The starting design is a 72-residue minibinder that lies against loops of its target, a 2-iminobutanoate/2-iminopropanoate deaminase from Actinomycetes. All structures and binding effects here come from computation and would have to be confirmed by experiment.

Target sequence: MTEKTALTPATHTTPPAKFSHGVKKGNILQVAGQVGFLSAVEGEAPKPAGPTLREQTLQTFANVKAVLEEGGATWDDVMMMRVYLTDVDHFAEMNEIYNAYFEEQGLKQPPAARTTVYVGLPKGLLIEIDALAVLG

Starting design: GIYDMSDDIELYVDEDLLSPEGLEQFKKDYELYLREREENPDEEEQEEITDYYIAYFLIMYPGAVRFYEKRR

The predicted pose of the binder on its target:
């Protein structure tokens, strides 16, 4: 029986409620939805990366990447990206940021499958992203 | 438990949905919130701090927190 491991990178606080930032079982790794919060700093207030879609999207990528790396995965291992936006008018800008980011990351495998949907998020949050990776 | 966020907003925490460690972390987060408001007395800054912490609590404490308006 393959054990399930919770993933808590140094850049993330341990979740105070009953969820994990990511879980890994065997070669399957799921990253829970990430938003654009800056990395945790001991004894300091949590802070957003910024109010703009660009600031939040890039920080959300960094937070997803940190969870992937905690589990030994890379962007090349990602099978599925789910993108949650609060405004349909944000898609074009999000897509430009997404394409530029992954070009810069230098993928050696095909890009992940992707779904984008439109949802409500807490006030001030524009984007949330989760990811499924398969290693090996 | 019931916690004041501002003159207009009250926070309810369902402590049964948190582990002892989670409740301890909530109290630390709430103390940081109060300190940040105290250190930033400007009304616009306090509203920005309150908005951010509401979002933070909703994301990090899903299902365990609710916010209520104090006046109607």
């Amino acid at each position: 029986m393959t054990e399930k491991t919770a993933l808590t990178p140094a850049t993330h606080t341990t979740p105070p409620a009953k969820f994990s930032h990511g879980v890994k079982k065997g070669n399957i790794l799921q990253v829970a939805g990430q938003v654009g919060f800056l990395s945790a700093v001991e004894g300091e207030a949590p802070k957003p990366a910024g109010p703009t879609l660009r600031e939040q999207t890039l920080q959300t990528f960094a937070n997803v990447k940190a969870v992937l790396e905690e589990g030994g995965a890379t962007w090349d291992d990602v099978m599925m990206m789910r993108v949650y936006l609060t405004d349909v008018d944000h898609f074009a800008e999000m897509n430009e940021i997404y394409n530029a980011y992954f070009e810069e990351q230098g993928l050696k495998q095909p890009p992940a499958a992707r779904t984008t949907v439109y949802v409500g998020l807490p006030k001030g949050l524009l984007i949330e992203i989760d990811a499924l990776a398969v290693l090996g | 438990g019931i916690y004041d966020m501002s003159d207009d907003i009250e926070l309810y925490v369902d402590e049964d949905l948190l582990s002892p460690e989670g409740l301890e972390q909530f109290k630390k987060d709430y103390e940081l919130y109060l300190r940040e408001r105290e250190e930033n007395p400007d009304e616009e800054e306090q509203e920005e701090i309150t908005d951010y912490y509401i979002a933070y609590f909703l994301i990090m404490y899903p299902g365990a927190v609710r916010f209520y308006e104090k006046r109607r």

The binder's helix 2 supplies most of the interface. Its Y52, Y53 and Y56 gather around target P46, with Y52 and Y56 also reaching target F37. Binder A55, L58 and I59 cover a hydrophobic patch made of target V35, F37, P122 and L125, beside a salt bridge from binder D51 to target K123. Binder M60, Y61 and P62, joined by L18 and Q25, meet the target loop running from P16 to H21, while binder L32 rests on target G43.

Each candidate is made from the working design, meaning the best one so far, and compared with it. Changes are always to binder residues.

## Candidate 1: Y56→W/Y61→K

Y56 in helix 2, which lies against target F37 and P46, becomes tryptophan, and loop residue Y61, which rests on target P16, becomes lysine. The pair is predicted to be severely damaging and is dropped. The binder can no longer be placed reliably on the target. An oversized ring at 56 or a charge at 61 could be responsible, but their effects cannot be separated.

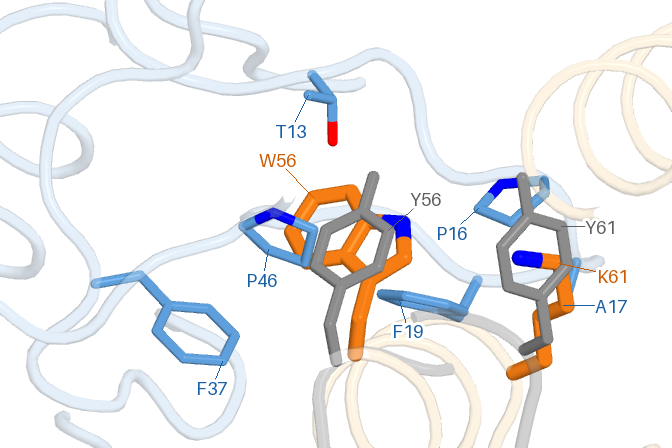
Y56→W/Y61→K near target P16, F37 and P46, with old side chains in gray, new ones in orange and target residues in blue. In every panel, a dashed line is a polar contact in that particular model; the description keeps to bonds found in a majority of the models.

## Candidate 2: Y56→E

This time Y56 changes alone, trading the ring that touches target F37 and P46 for glutamate. The predicted effect is strongly negative, so tyrosine stays. No dependable bound arrangement emerges. Aromatic rings pack well against phenylalanine and proline, and a carboxylate probably gives up that packing while being costly to remove from water.

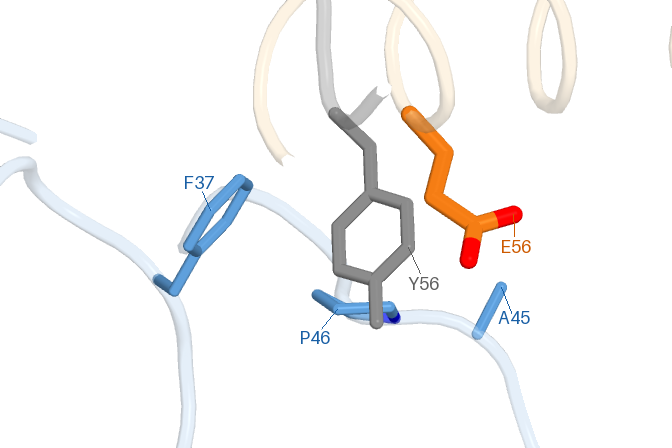
Y56→E beside target F37, A45 and P46.

## Candidate 3: Y52→N

Asparagine replaces Y52 of helix 2, which contacts target F37, P46, K47 and P48 and hydrogen-bonds to the K47 backbone. This is predicted to improve binding, and N52 enters the working design. The new residue touches only target K47, without the hydrogen bond. The contacts do not explain the gain, though a smaller side chain might let the rest of the helix settle more comfortably.

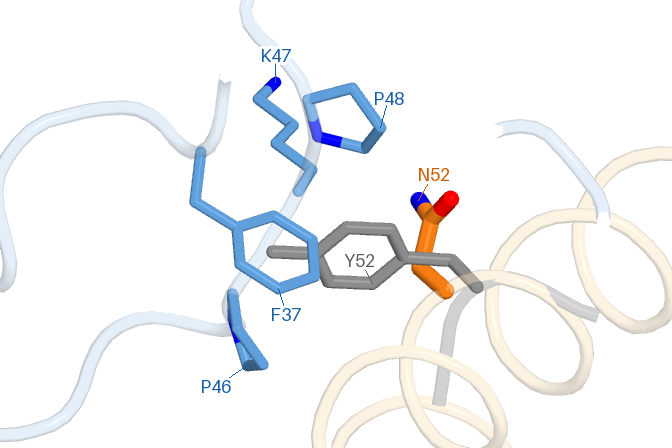
Y52→N with target F37, P46, K47 and P48.

## Candidate 4: M60→L

At the end of helix 2, M60 touches target P15, P16 and H21 in the working design. Leucine in its place is predicted to be tolerated, with no clear gain, and methionine remains. L60 keeps the prolines but loses H21, which suggests that nonpolar contact with the prolines is enough here.

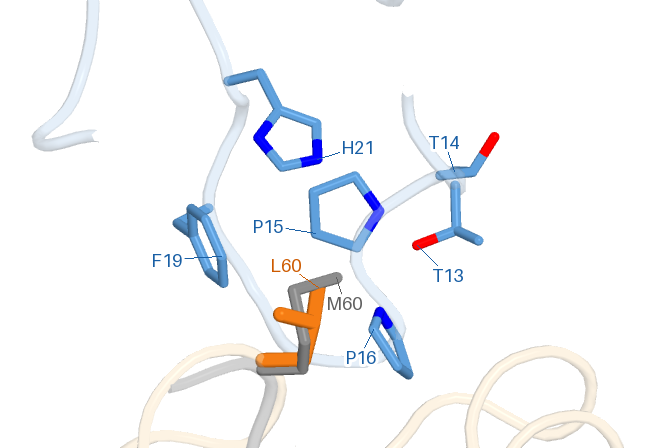
M60→L among target residues including P15, P16 and H21.

## Candidate 5: L32→Q

L32 in helix 1, now resting against target G43 and E44, becomes glutamine. The predicted effect is neutral, and the change is not kept. Q32 stays against G43 and hydrogen-bonds to the backbone of G43 and E44. These bonds may only repay the cost of taking the polar groups out of water.

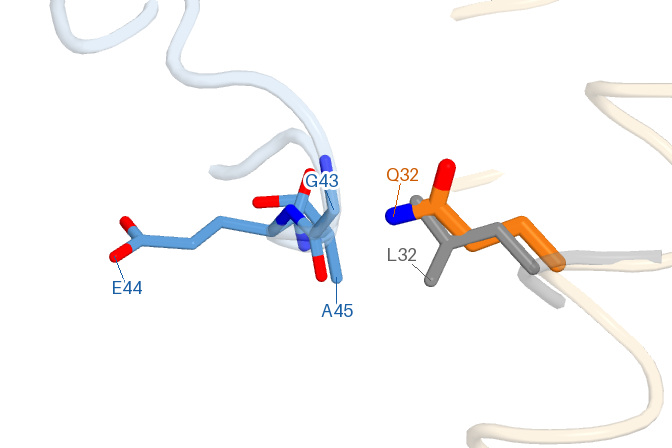
L32→Q next to target G43, E44 and A45.

## Candidate 6: L32→D

Aspartate takes the place of the same leucine facing target G43 and E44. It is predicted to impair binding, so L32 stays. D32 makes no lasting contact with the target. It is probably too short to bond as glutamine does, and its negative charge may be repelled by target E44.

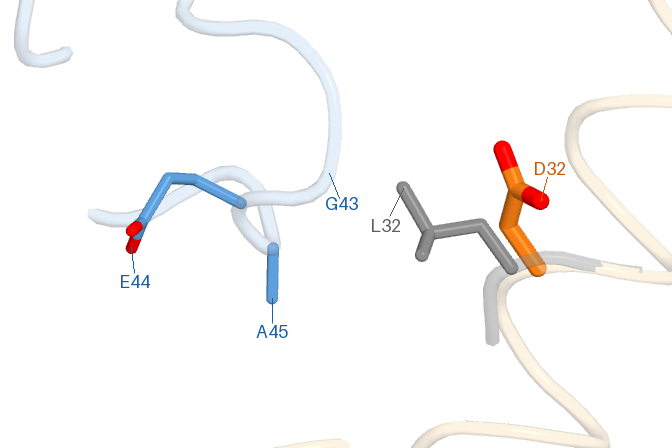
L32→D next to target G43, E44 and A45.

## Candidate 7: A55→M

The small A55 of helix 2, which sits against target L125, is lengthened to methionine. The predicted effect is negative, and alanine is retained. M55 reaches target F37, P48, G124 and L125, but binder D51 loses its packing and salt bridge with target K123. The extra bulk may shift the helix, gaining local contact at a neighbor's expense.

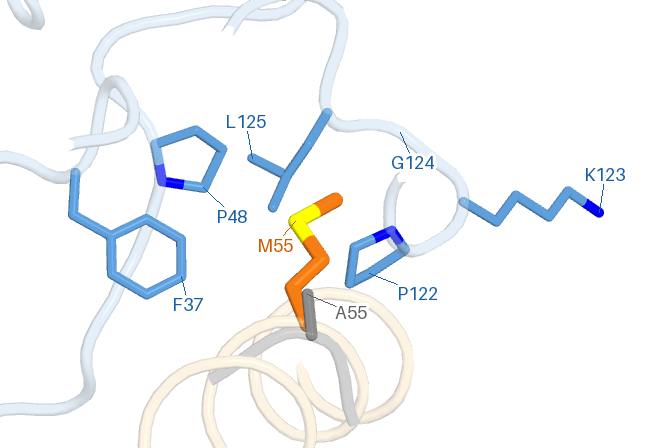
A55→M with target F37, P48 and P122 through L125.

## Candidate 8: I2→L

I2 in strand 1 has no persistent contact with the target and is exchanged for leucine. Predicted binding is essentially unchanged, and the working design keeps isoleucine. Leucine also stays clear of the target, so this conservative swap probably has little to act on.

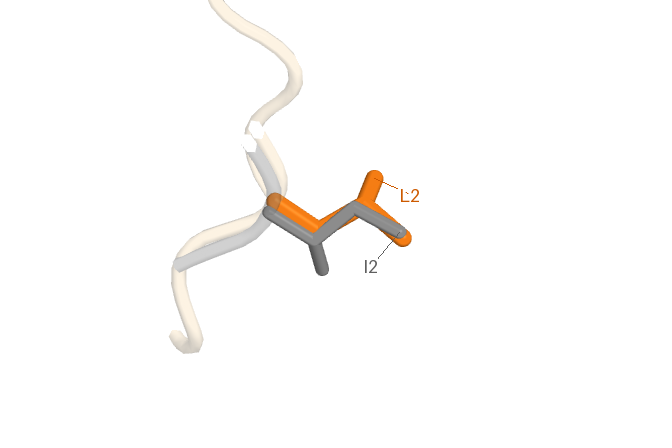
I2→L, with no target residue near enough to show.

## Candidate 9: L18→V

Loop residue L18, which only grazes target P16 and A17, is shortened to valine. The change is predicted to be damaging and is set aside. V18 retains just a faint contact with P16. So small a difference hardly explains the result, although valine's branching near the backbone may suit the binder's loop less well.

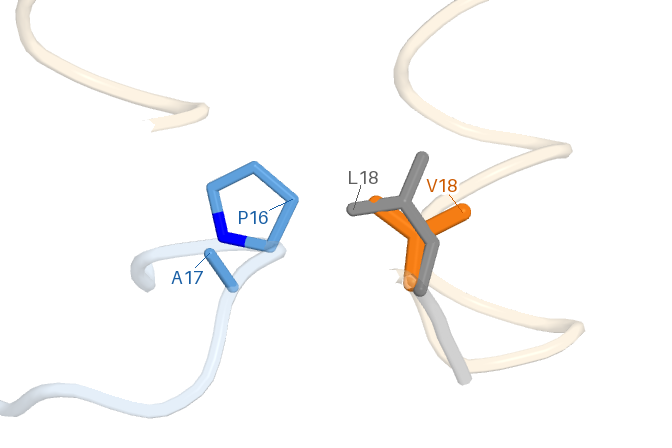
L18→V near target P16 and A17.

## Candidate 10: Y61→E

Glutamate replaces Y61, the loop tyrosine lying on target P16. This is predicted to impair binding greatly, and tyrosine stays. E61 still touches P16, and binder L18 now settles against that proline too, so lost contact is not the explanation. More likely, a charged group is a poor substitute for an aromatic face against the nonpolar proline ring.

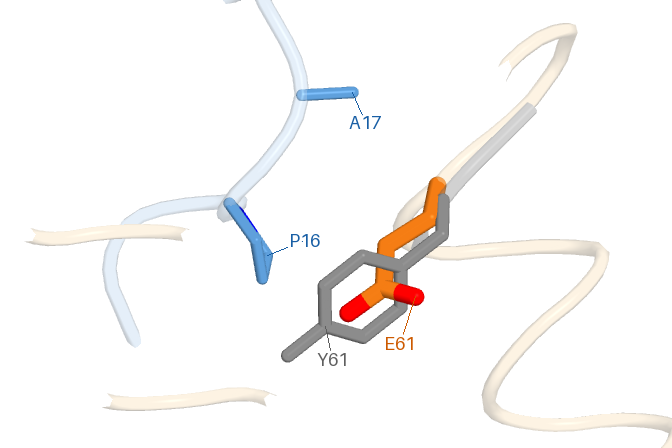
Y61→E beside target P16 and A17.

## Candidate 11: L58→D

L58 in helix 2 leans on target P122 and is changed to aspartate. With a negative predicted effect, the change goes no further. D58 still meets P122, but it presumably offers less hydrophobic packing, and aspartate also supports a helix less well than leucine.

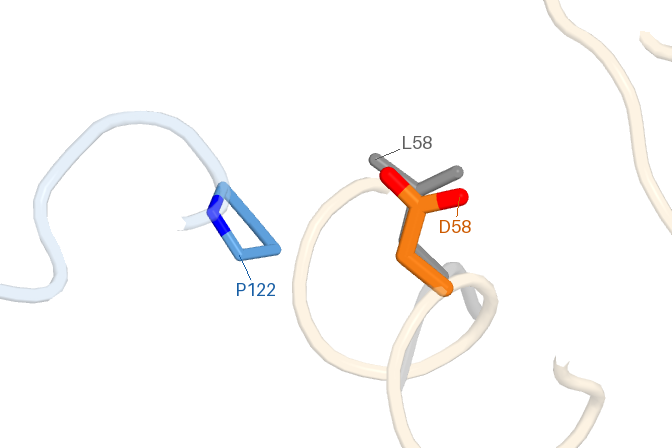
L58→D against target P122.

## Candidate 12: E10→V

Valine replaces E10, a strand 2 residue that does not steadily touch the target. The swap is predicted to be tolerated but brings no advantage and is not adopted. V10 is likewise outside the interface, suggesting that the charge here matters little to the complex.

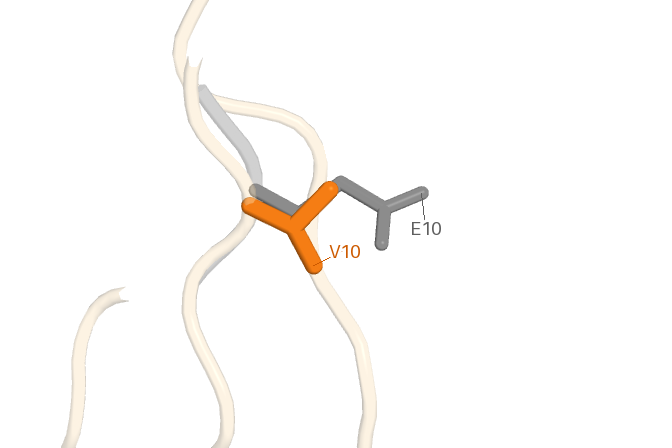
E10→V, with no target residue within drawing range.

## Candidate 13: A55→Y

The methyl group of A55, next to target L125, gives way to a tyrosine side chain. The change is predicted to be highly damaging and is discarded. The model finds no convincing placement for the binder. Together with the methionine result, this suggests too little room for a large residue, especially a rigid one.

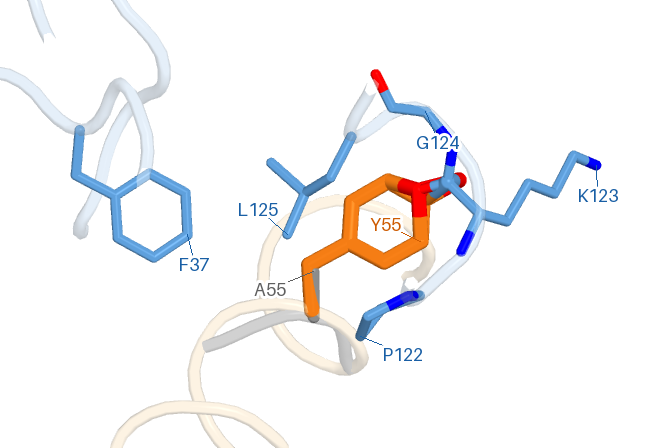
A55→Y with target F37 and P122 through L125.

## Candidate 14: Y56→I/I59→W

In helix 2, Y56 on target F37 and P46 becomes isoleucine, while I59 on target V35, F37, P122 and L125 becomes tryptophan. The predicted effect is sharply negative, and neither is kept. The binder's position on the target becomes uncertain. Removing the ring at 56 or crowding the patch at 59 could each do harm, and neither change is tested alone.

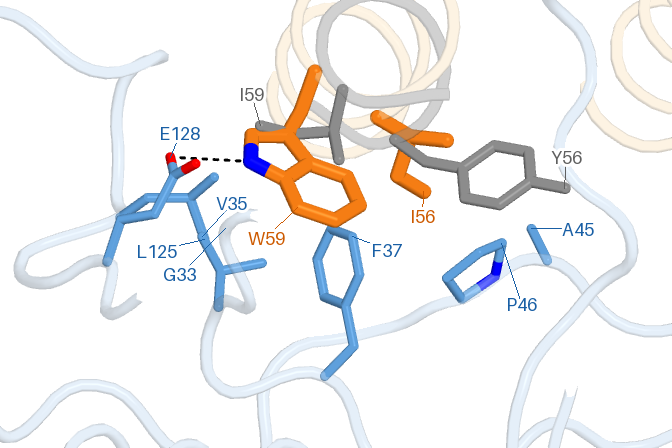
Y56→I/I59→W amid target residues including V35, F37, P46 and L125.

## Candidate 15: A55→D

A55, still in contact with target L125, becomes aspartate. This is predicted to impair binding severely, leaving alanine in place. There is no trustworthy bound structure from which to read contacts. Aspartate is much smaller than tyrosine, so the likely lesson is that this tight, nonpolar site resists charge as well as bulk.

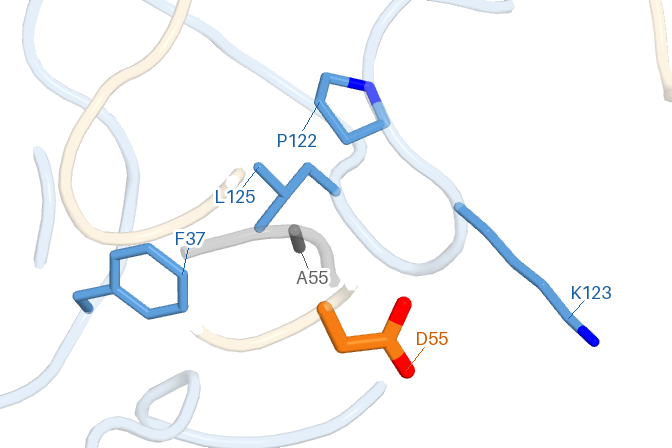
A55→D laid onto the earlier design's pose, with target F37, P122, K123 and L125.

## Candidate 16: Y53→F

Y53 in helix 2, whose side chain lies on target A45 and P46, loses its hydroxyl to become phenylalanine. The change is predicted to be advantageous and joins N52 in the working design. F53 touches the same residues, so the contacts alone give no reason. Perhaps the ring does the useful packing, while the hydroxyl is partly shielded from water without a good partner.

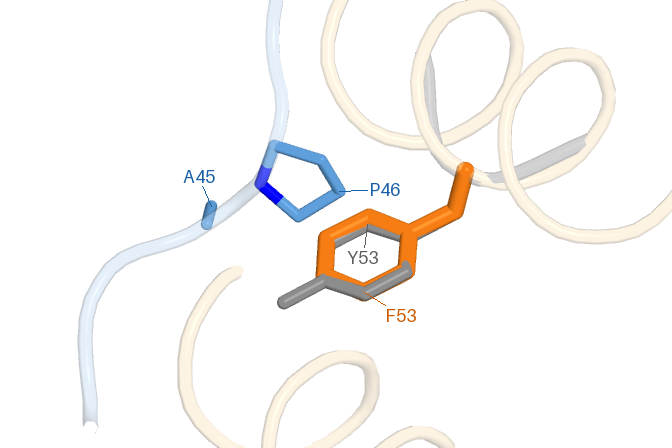
Y53→F against target A45 and P46.

## Candidate 17: D29→E/A64→V

D29 in helix 1 becomes glutamate and loop residue A64 becomes valine; neither original has a stable contact with the target. The predicted effect is positive, and both changes are carried forward. E29 lightly brushes target T13, and V64 just reaches target A17. Elsewhere, binder Q25 gains a hydrogen bond to the backbone of target T14, and binder L18 shifts its packing from target A17 to P16. The benefit may come from a better fit along this target loop, but it cannot be assigned to either change alone.

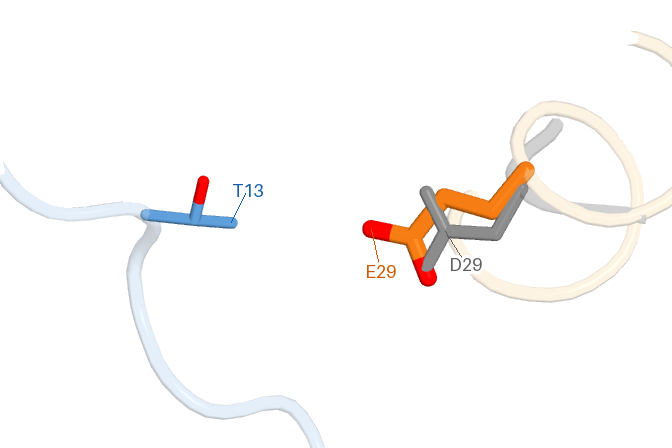
D29→E near target T13.

## Candidate 18: S6→D

S6 in strand 1, which makes no sustained target contact, is replaced by aspartate. Binding is predicted to stay about the same, so serine remains. D6 finds no partner on the target either, and its charge probably just faces solvent.

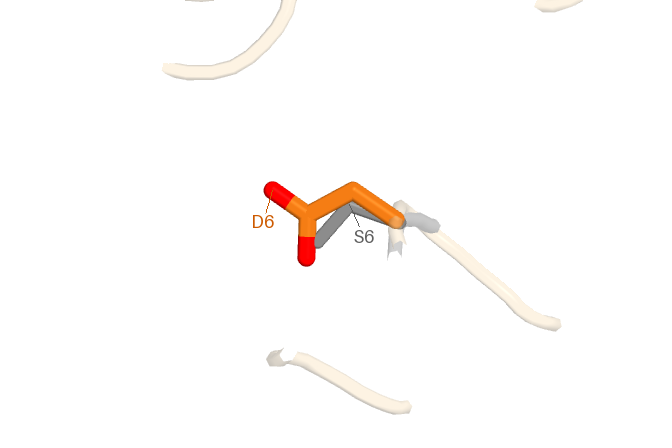
S6→D, with no target residue close enough to appear.

## Candidate 19: L32→P

Proline replaces L32 where helix 1 meets target G43 and E44. The change is predicted to be very damaging and is rejected. P32 keeps those contacts, but binder Q25 loses its hydrogen bond to target T14 and its packing on P16, and binder N52 parts from target K47. Proline lacks the backbone NH that a helix needs, so it probably distorts helix 1 and disturbs distant parts of the interface.

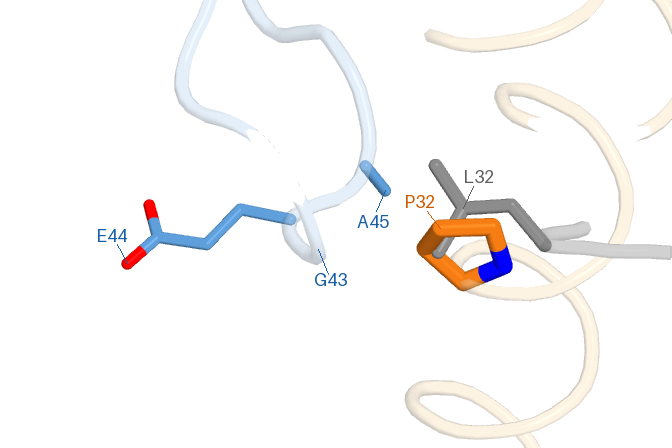
L32→P next to target G43, E44 and A45.

## The final design and what the target wants

The best design overall is candidate 17, which carries D29→E/Y52→N/Y53→F/A64→V. It is predicted to bind far better than the starting design, and its interface is modelled with confidence.

Final design: GIYDMSDDIELYVDEDLLSPEGLEQFKKEYELYLREREENPDEEEQEEITDNFIAYFLIMYPGVVRFYEKRR

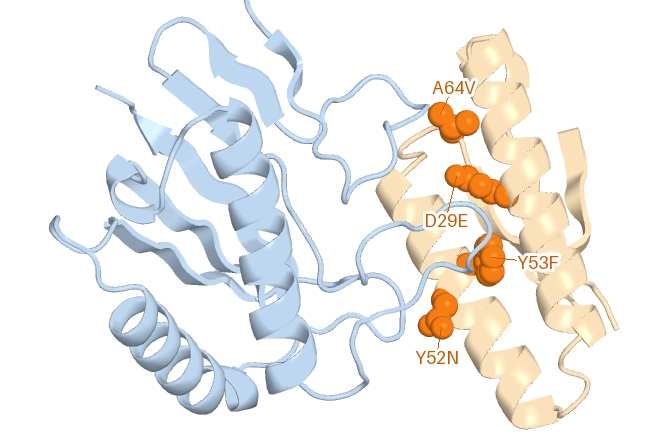
The whole final complex, with the target in pale blue, the binder in pale orange and side chains that differ from the start as orange spheres.

The predictions favor a largely nonpolar face on and just after helix 2, matched to the target's proline-rich loops. They favor aromatic rings against prolines: binder F53 on target A45 and P46, binder Y56 on target F37 and P46, and binder Y61 on target P16. At binder position 52, asparagine is preferred to tyrosine despite touching less. The target patch of V35, P122 and L125 is covered by a small A55 and aliphatic L58 and I59 from the binder, with the salt bridge from binder D51 to target K123 alongside.

Other binder positions allow more choice in the models. Methionine or leucine serves at 60, and leucine or glutamine at 32, although leucine is preferred to valine at 18. E29 and V64 are favored as a pair, accompanied by a hydrogen bond from binder Q25 to the backbone of target T14. The strand changes tried at 2, 6 and 10 make little predicted difference.

The predictions argue against acidic side chains at binder positions 32, 55, 56, 58 and 61, against bulk at 55, and against proline within helix 1 at 32. Across this interface, they favor side chains of fitting size and polarity over those that simply touch more of the target.